# Shaping a minibinder against a Legionella Dot/Icm substrate

The target is a substrate of the Legionella Dot/Icm secretion system, possibly a single domain of it: MPASFSSFSINKKEAFTTQKEILEKYGVAINDQGELVGMCRPMTNAYLNLILKGEKPKKYLADARRFLADSIERENRDLEASKLGETDIEHAAFKENNIPHTDLTIPKVHLTEATVTGLLEKNKHLLITYPQEKAAHEIYLGRVRDSRCRFFDANIRGGEKKGQCAELIHQVVEAMKSQYAKEDKPFGVGMG

The starting design is an 81-residue minibinder: MRTFREELARLKEAIRAADRRYPGRKSPLRKSVARTISLYAVSGNPVFIRMLARLLRRNGVNLTLEEVQEFMENDLPEVLA

Computed backbone of the complex, before any changes:
Amino acid sequence: MPASFSSFSINKKEAFTTQKEILEKYGVAINDQGELVGMCRPMTNAYLNLILKGEKPKKYLADARRFLADSIERENRDLEASKLGETDIEHAAFKENNIPHTDLTIPKVHLTEATVTGLLEKNKHLLITYPQEKAAHEIYLGRVRDSRCRFFDANIRGGEKKGQCAELIHQVVEAMKSQYAKEDKPFGVGMG
Amino acid sequence: MRTFREELARLKEAIRAADRRYPGRKSPLRKSVARTISLYAVSGNPVFIRMLARLLRRNGVNLTLEEVQEFMENDLPEVLA
């Protein structure tokens, strides 16, 4: 980096708070209505990419501006790939890391703790996309080891939660149910 | 055909004109330019060169990608003053 870039960037690290706060402060993508474009899909895939590469996401989330910049780059790559016919941008972190994964579409009625628990028994990483009132939302839930899990949601403060899998699964399912679109639309899960 | 310095002067005026629509605060154009430069500075990602070039073109300022990169890497922030 040029010396002027070094001086500009070194003195202003800020930890990730929420997608809304970070985009309001640093966001650059604006839709046709003058609104900042949501970044939940590229942020969630950026988070999983760090895990799959063996990095520590907490270190990365300590620099929200860099995390946002990397998420924007990912969004641009995904949009270009989509124009060329790529259809699996929601789970791009698995493909980018050559990790085999399975994609499922699950009826809303099967959004239960038992369903999510069963998926995590057979898979370490879940990328979950579900419809909300105005747009789809994507989150990450995964197993660290034994009964320990981690959860990433761009809309919660700090983005990341760790804890007992049973507790986190309960919280994820309840949050999804409370924020789910009223229509009987299924949710998607990319699993690896 | 305009020189690099002539286009920078046009950018400075475009930002000042946009600011006049937002008394007492910075315009969305000024914010977008400053934020794109900031994200480039922290990441080095060339996507921000392309994004800034597009923003500038929408505002009548035509720089090549190489000129946009030079602008972003230069410590001449006079346009944003």

The site includes a helical stretch of the target from Arg65 to Glu80, where nonpolar Leu68, Ala69 and Ile72 lie among charged residues. Nearby are the target segments from Glu24 to Val28 and from Phe5 to Asn11. The binder starts out facing the site with its second and third helices. All structures and outcomes here are computational predictions, with no experimental measurements behind them.

## Step 1: Arg35 to Gly

Replacing Arg35 with Gly in helix 2 improves the modelled interface greatly. Arginine hydrogen-bonds to the backbone of target Glu24, Lys25 and Gly27, whereas glycine only grazes target Tyr26. In exchange, binder Ser32 bonds to the Gly27 backbone, and binder Ser38 and Leu39 settle against Tyr26. The long side chain probably keeps its neighbours from seating properly. Gly35 is carried forward.

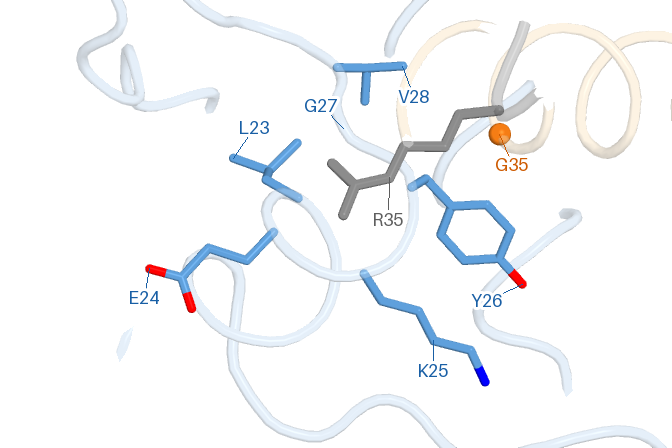
Arg35 to Gly beside target Leu23 through Val28, with the old side chain in gray, the new residue in orange and the target in blue. Only one of the repeated predictions is pictured each time, with dashes for its possible hydrogen bonds; only those that persist from model to model count as bonds in the text.

## Step 2: Lys26 to Thr and Asn45 to Ser

With two loop replacements, Lys26 to Thr and Asn45 to Ser, the modelled interface improves. Lys26 has no stable partner, but Thr26 hydrogen-bonds to the backbone of target Ala3. Ser45 keeps asparagine's contact with target Glu73 and adds a hydrogen bond. Either short hydroxyl side chain could be responsible, and both are kept.

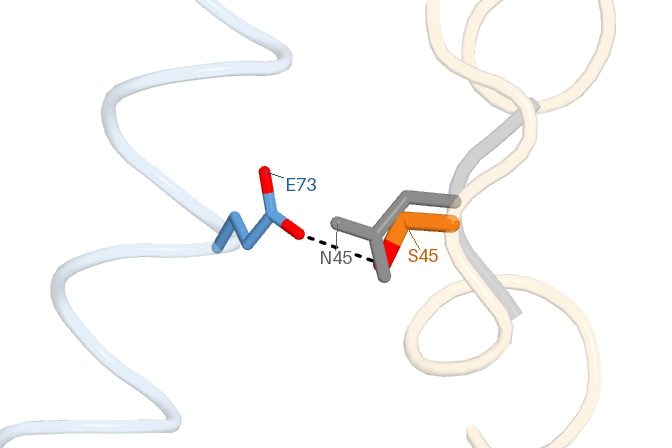
Asn45 to Ser next to target Glu73.

## Step 3: Leu39 to Tyr

Changing Leu39 to Tyr in helix 2 makes the modelled interface deteriorate sharply. Leucine nestles among target Tyr26, Val28, Arg65, Leu68 and Ala69, while the tyrosine variant cannot be placed reliably. This largely nonpolar pocket likely has no room for a bigger ring with a polar tip. Leu39 stays.

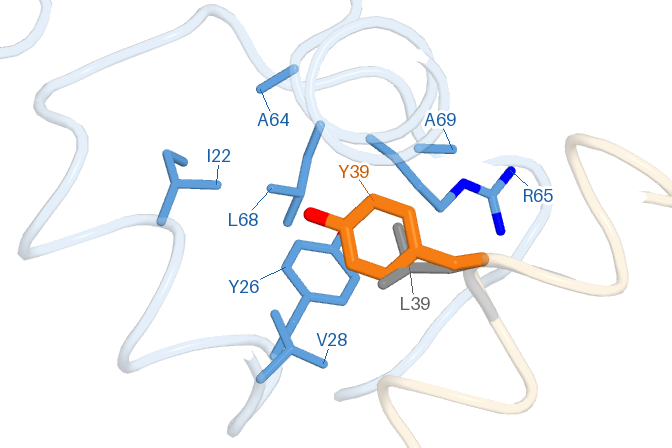
Leu39 to Tyr, overlaid on the earlier pose, among target Tyr26, Val28, Arg65, Leu68 and Ala69.

## Step 4: Ser38 to Asp

The modelled interface deteriorates when Ser38 in helix 2 becomes Asp. Serine's hydrogen bond to target Arg65 gives way to a salt bridge, with aspartate lying against target Tyr26, and binder Leu76 moves from target Phe5 to Phe8. Stripping water from a carboxylate here may cost more than the salt bridge returns. Serine is retained.

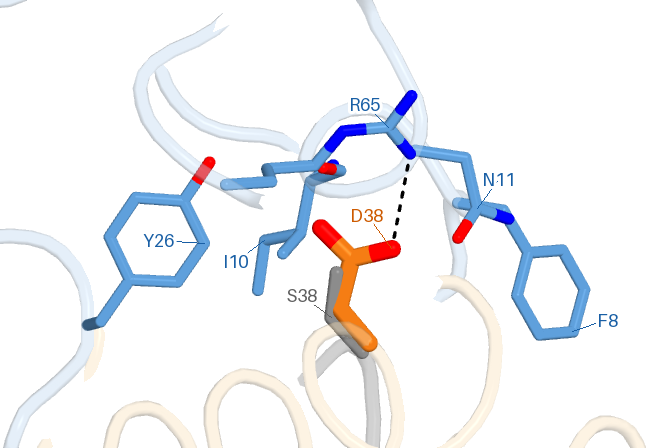
Ser38 to Asp near target Phe8, Ile10, Asn11, Tyr26 and Arg65.

## Step 5: Lys31 to Arg and Leu39 to Gly

Lys31 to Arg and Leu39 to Gly, both in helix 2, make the modelled interface deteriorate severely. Lys31 normally rests on target Lys25 and Gly27 and Leu39 fills its pocket, but this variant finds no dependable pose. An emptied pocket is the likelier cause, although the two effects are not separated. Neither replacement is kept.

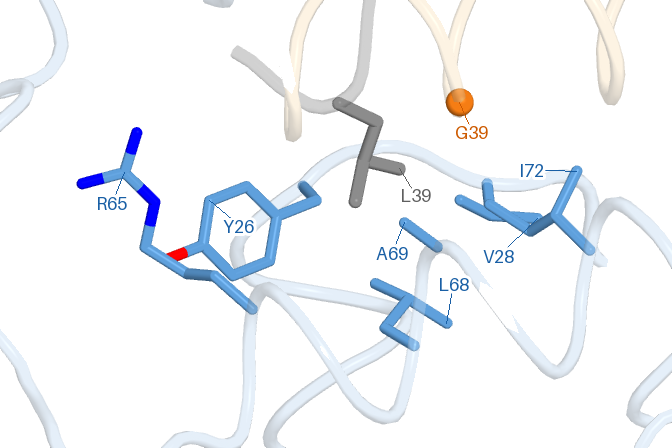
Leu39 to Gly amid target Tyr26, Val28, Leu68, Ala69 and Ile72.

## Step 6: Arg30 to His and Leu76 to Trp

Arg30 to His in helix 2 and Leu76 to Trp in helix 4 leave the modelled interface essentially unchanged. Position 30 makes no lasting contact either way. Tryptophan extends leucine's contact with target Phe5 to Phe8 and Ile10, yet the wider coverage brings the pair no clear benefit, so both are dropped.

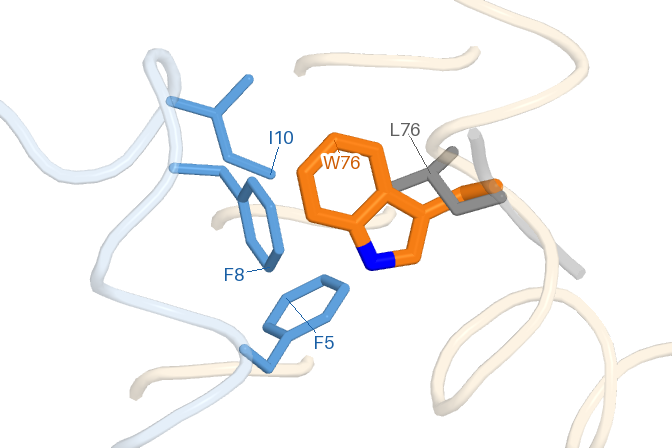
Leu76 to Trp with target Phe5, Phe8 and Ile10.

## Step 7: Gly35 to Asn

When Gly35 becomes Asn, the modelled interface deteriorates strongly. Where glycine merely brushes the surface, asparagine hydrogen-bonds to the backbone of target Lys25 and Tyr26. However, the binder shifts and its Lys31 loses target Gly27. As with arginine, hydrogen bonds from this position seem to come at the expense of overall fit. Glycine remains.

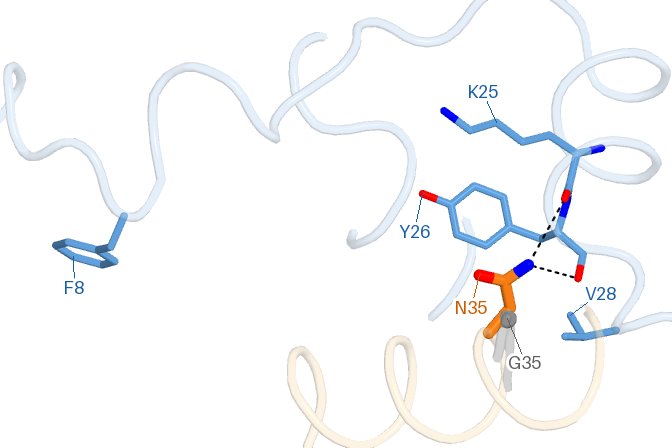
Gly35 to Asn facing target Phe8, Lys25, Tyr26 and Val28.

## Step 8: Gly24 to Ile and Ser38 to Arg

Pairing Gly24 to Ile with Ser38 to Arg causes the modelled interface to deteriorate. Loop position 24 loses a faint contact with target Pro2. Arg38 lies on target Tyr26 but lacks serine's bond to target Arg65, and a second positive charge there is plausibly unfavorable. The pair is discarded.

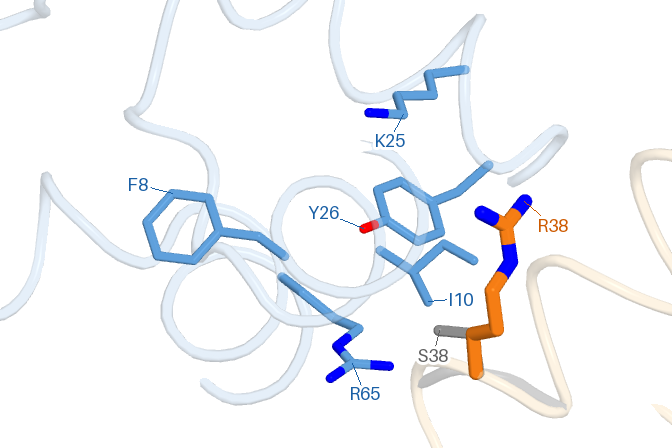
Ser38 to Arg near target Phe8, Ile10, Lys25, Tyr26 and Arg65.

## Step 9: Ala34 to Tyr and Ser38 to Tyr

The modelled interface deteriorates heavily with Ala34 to Tyr and Ser38 to Tyr, a turn apart on helix 2. Tyr34 gives up alanine's contact with target Phe8. Tyr38 touches target Phe8, Ile10 and Tyr26 but forfeits the Arg65 hydrogen bond, while binder Ala41 replaces Leu76 against target Phe5. Two large rings may overcrowd this face, and neither is kept.

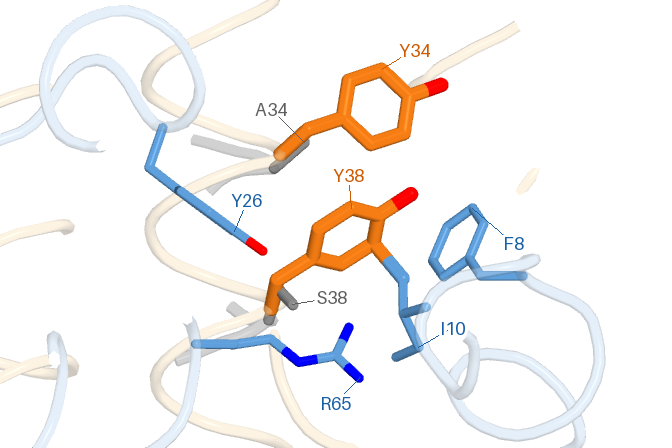
Ala34 to Tyr and Ser38 to Tyr with target Phe8, Ile10, Tyr26 and Arg65.

## Step 10: Arg25 to Glu

Swapping Arg25 for Glu makes no appreciable difference to the modelled interface. This loop arginine only skims target Pro2, and glutamate finds no regular partner, which suggests that charge matters little here. The best design so far keeps Arg25.

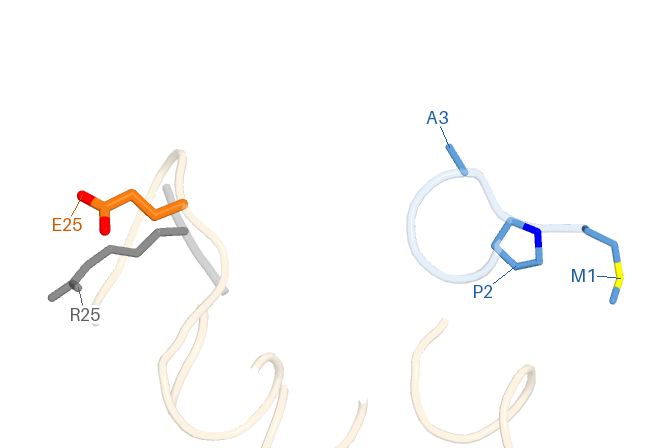
Arg25 to Glu near target Met1, Pro2 and Ala3.

## Step 11: Phe48 to Asp

Phe48 to Asp in helix 3 makes the modelled interface deteriorate drastically. The phenyl ring covers target Ala69 and Ile72, and with aspartate the binder's placement becomes uncertain. A short, charged side chain presumably cannot cover that hydrophobic patch. Phe48 stays.

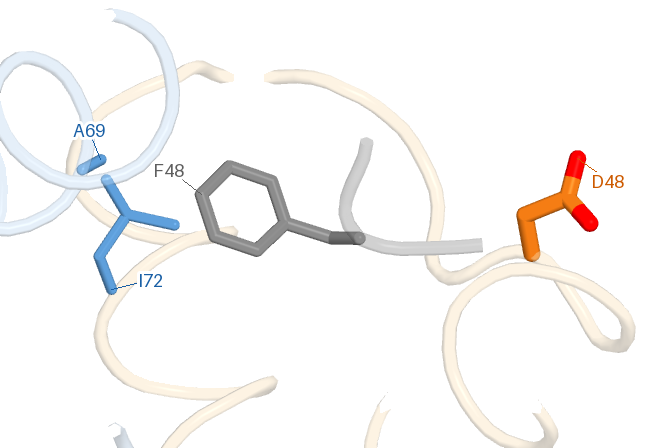
Phe48 to Asp, overlaid on the earlier pose, beside target Ala69 and Ile72.

## Step 12: Gly35 to Ser and Ser38 to Asp

With Gly35 to Ser and Ser38 to Asp together, the modelled interface deteriorates. Ser35 adds hydrogen bonds to target Asn11 and the Tyr26 backbone, Asp38 bonds to target Ser9 instead of Arg65, and binder Lys31 loses target Gly27. Asp38 is already unfavorable alone, so the effect of Ser35 is unclear. Both are set aside.

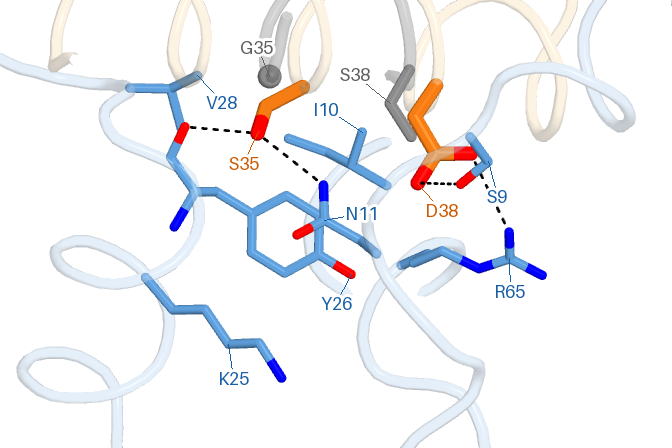
Gly35 to Ser and Ser38 to Asp among target Ser9, Asn11, Tyr26 and Arg65.

## Step 13: Ser43 to Glu

The modelled interface holds about level after Ser43 to Glu in helix 2. Serine hardly reaches target Arg66 and Ala69. Glutamate forms a salt bridge with Arg66 but also approaches target Glu73, so attraction and repulsion may cancel. Ser43 is retained.

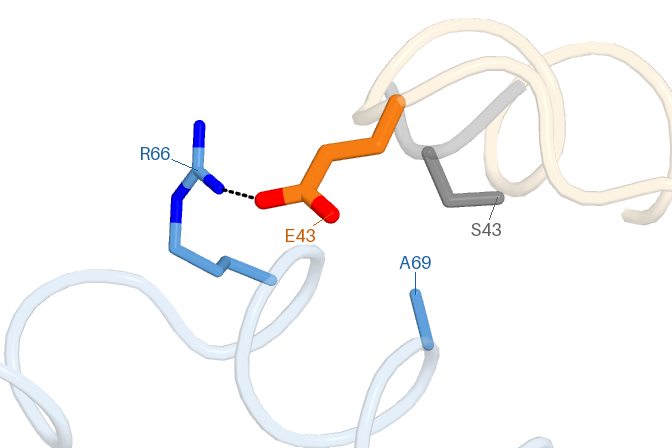
Ser43 to Glu beside target Arg66 and Ala69.

## Step 14: Gly24 to Met

Gly24 to Met leaves the modelled interface much as it is. The loop's glancing contact with target Pro2 disappears, as does the contact of binder Leu76 with target Phe5. Methionine engages nothing consistently and is not adopted.

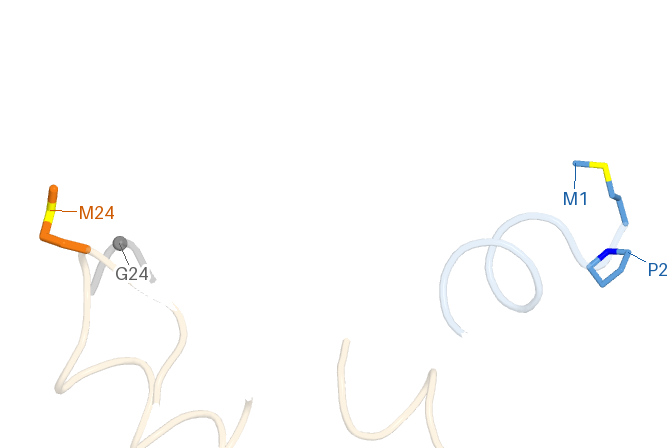
Gly24 to Met near target Met1 and Pro2.

## Step 15: Ala34 to Glu and Ala41 to Glu

Ala34 to Glu and Ala41 to Glu, both in helix 2, improve the modelled interface. Glu34 preserves alanine's contact with target Phe8. Ala41 scarcely meets target Ile10, whereas Glu41 lies against target Phe5 and hydrogen-bonds to the side chain and backbone of target Ser6. Binder Ile37 also gains Phe8, and binder Ser38 adds bonds to target Asn11 and, through its own backbone, Arg65.

Glutamate's reach at position 41 is an appealing explanation, but neither replacement is tested alone. Both enter the best design so far.

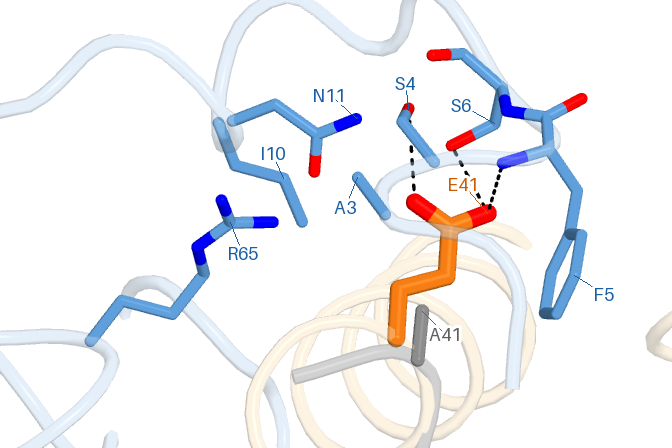
Ala41 to Glu with target Phe5, Ser6, Ile10, Asn11 and Arg65.

## Step 16: Val42 to Asn and Ser43 to Val

After Val42 to Asn and Ser43 to Val in helix 2, the modelled interface deteriorates steeply. Val42 rests against target Arg65 and Arg66, with its backbone bonded to Arg66, while Asn42 engages only Arg65. Val43 touches both arginines but cannot supply the hydrogen bond that Ser43 now makes to target Glu73. The binder shifts and loses contacts with target Phe8, Ile10 and Asn11. Reversing the nonpolar and polar positions apparently unseats the helix, and the pair is rejected.

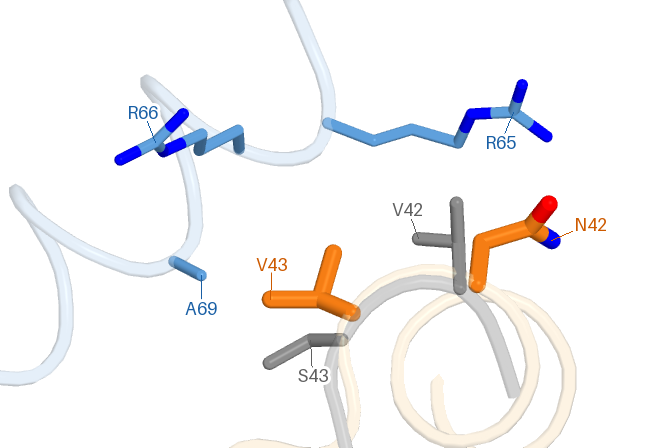
Val42 to Asn and Ser43 to Val, with the old binder overlaid on the new pose, near target Arg65, Arg66 and Ala69.

## Step 17: Ile37 to Phe

Replacing Ile37 with Phe in helix 2 makes the modelled interface deteriorate. The ring contacts target Phe5 instead of Phe8. Binder Ser38 loses its bond to target Asn11, and binder Ser43 and Phe48 lose target Glu73, although binder Ser45 gains a bond to it. The extra bulk may disturb the fit along the helix, so Ile37 stays.

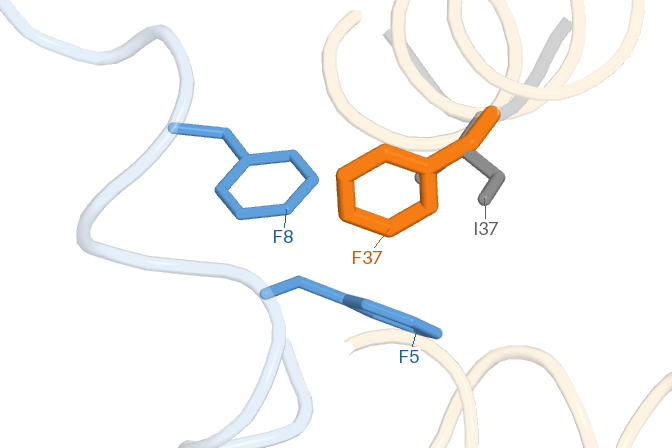
Ile37 to Phe beside target Phe5 and Phe8.

## The resulting design and what the target wants

The best design overall comes from step 15, and its modelled interface is greatly improved over the start. It carries Lys26 to Thr, Ala34 to Glu, Arg35 to Gly, Ala41 to Glu and Asn45 to Ser.

Its sequence is: MRTFREELARLKEAIRAADRRYPGRTSPLRKSVEGTISLYEVSGSPVFIRMLARLLRRNGVNLTLEEVQEFMENDLPEVLA

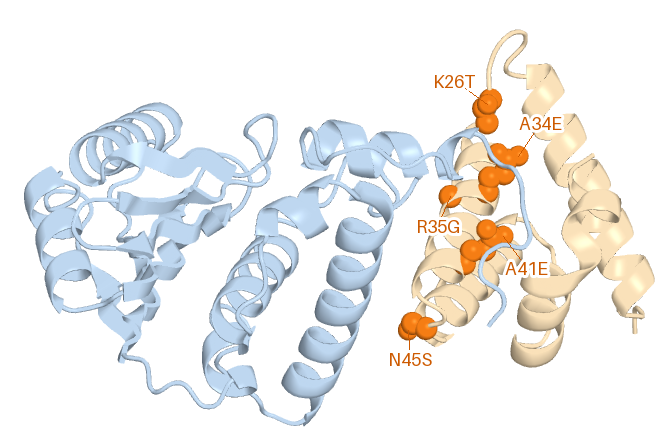
The whole final complex, with the target in pale blue, the binder in pale orange and side chains that differ from the start as orange spheres.

The predictions favor a hydrophobic center, with binder Leu39 in the pocket around target Val28 and Leu68, and binder Phe48 over target Ala69 and Ile72. Beside it they favor small residues: Gly35, which appears to let helix 2 sit close to target Tyr26, and Ser38, which bonds to target Asn11 and Arg65.

Further out, they favor binder Ile37 on target Phe8, and nonpolar Val42 followed by polar Ser43 near target Arg66 and Glu73. On the binder, Glu34 with Glu41 and Thr26 with Ser45 are supported only as pairs.

The predictions argue against Arg or Asn at binder position 35, charge or bulk at 38, Phe at 37, Tyr or probably Gly at 39, and Asp at 48. An added hydrogen bond or salt bridge does not by itself raise predicted affinity, so judge each one by what happens to the contacts around it.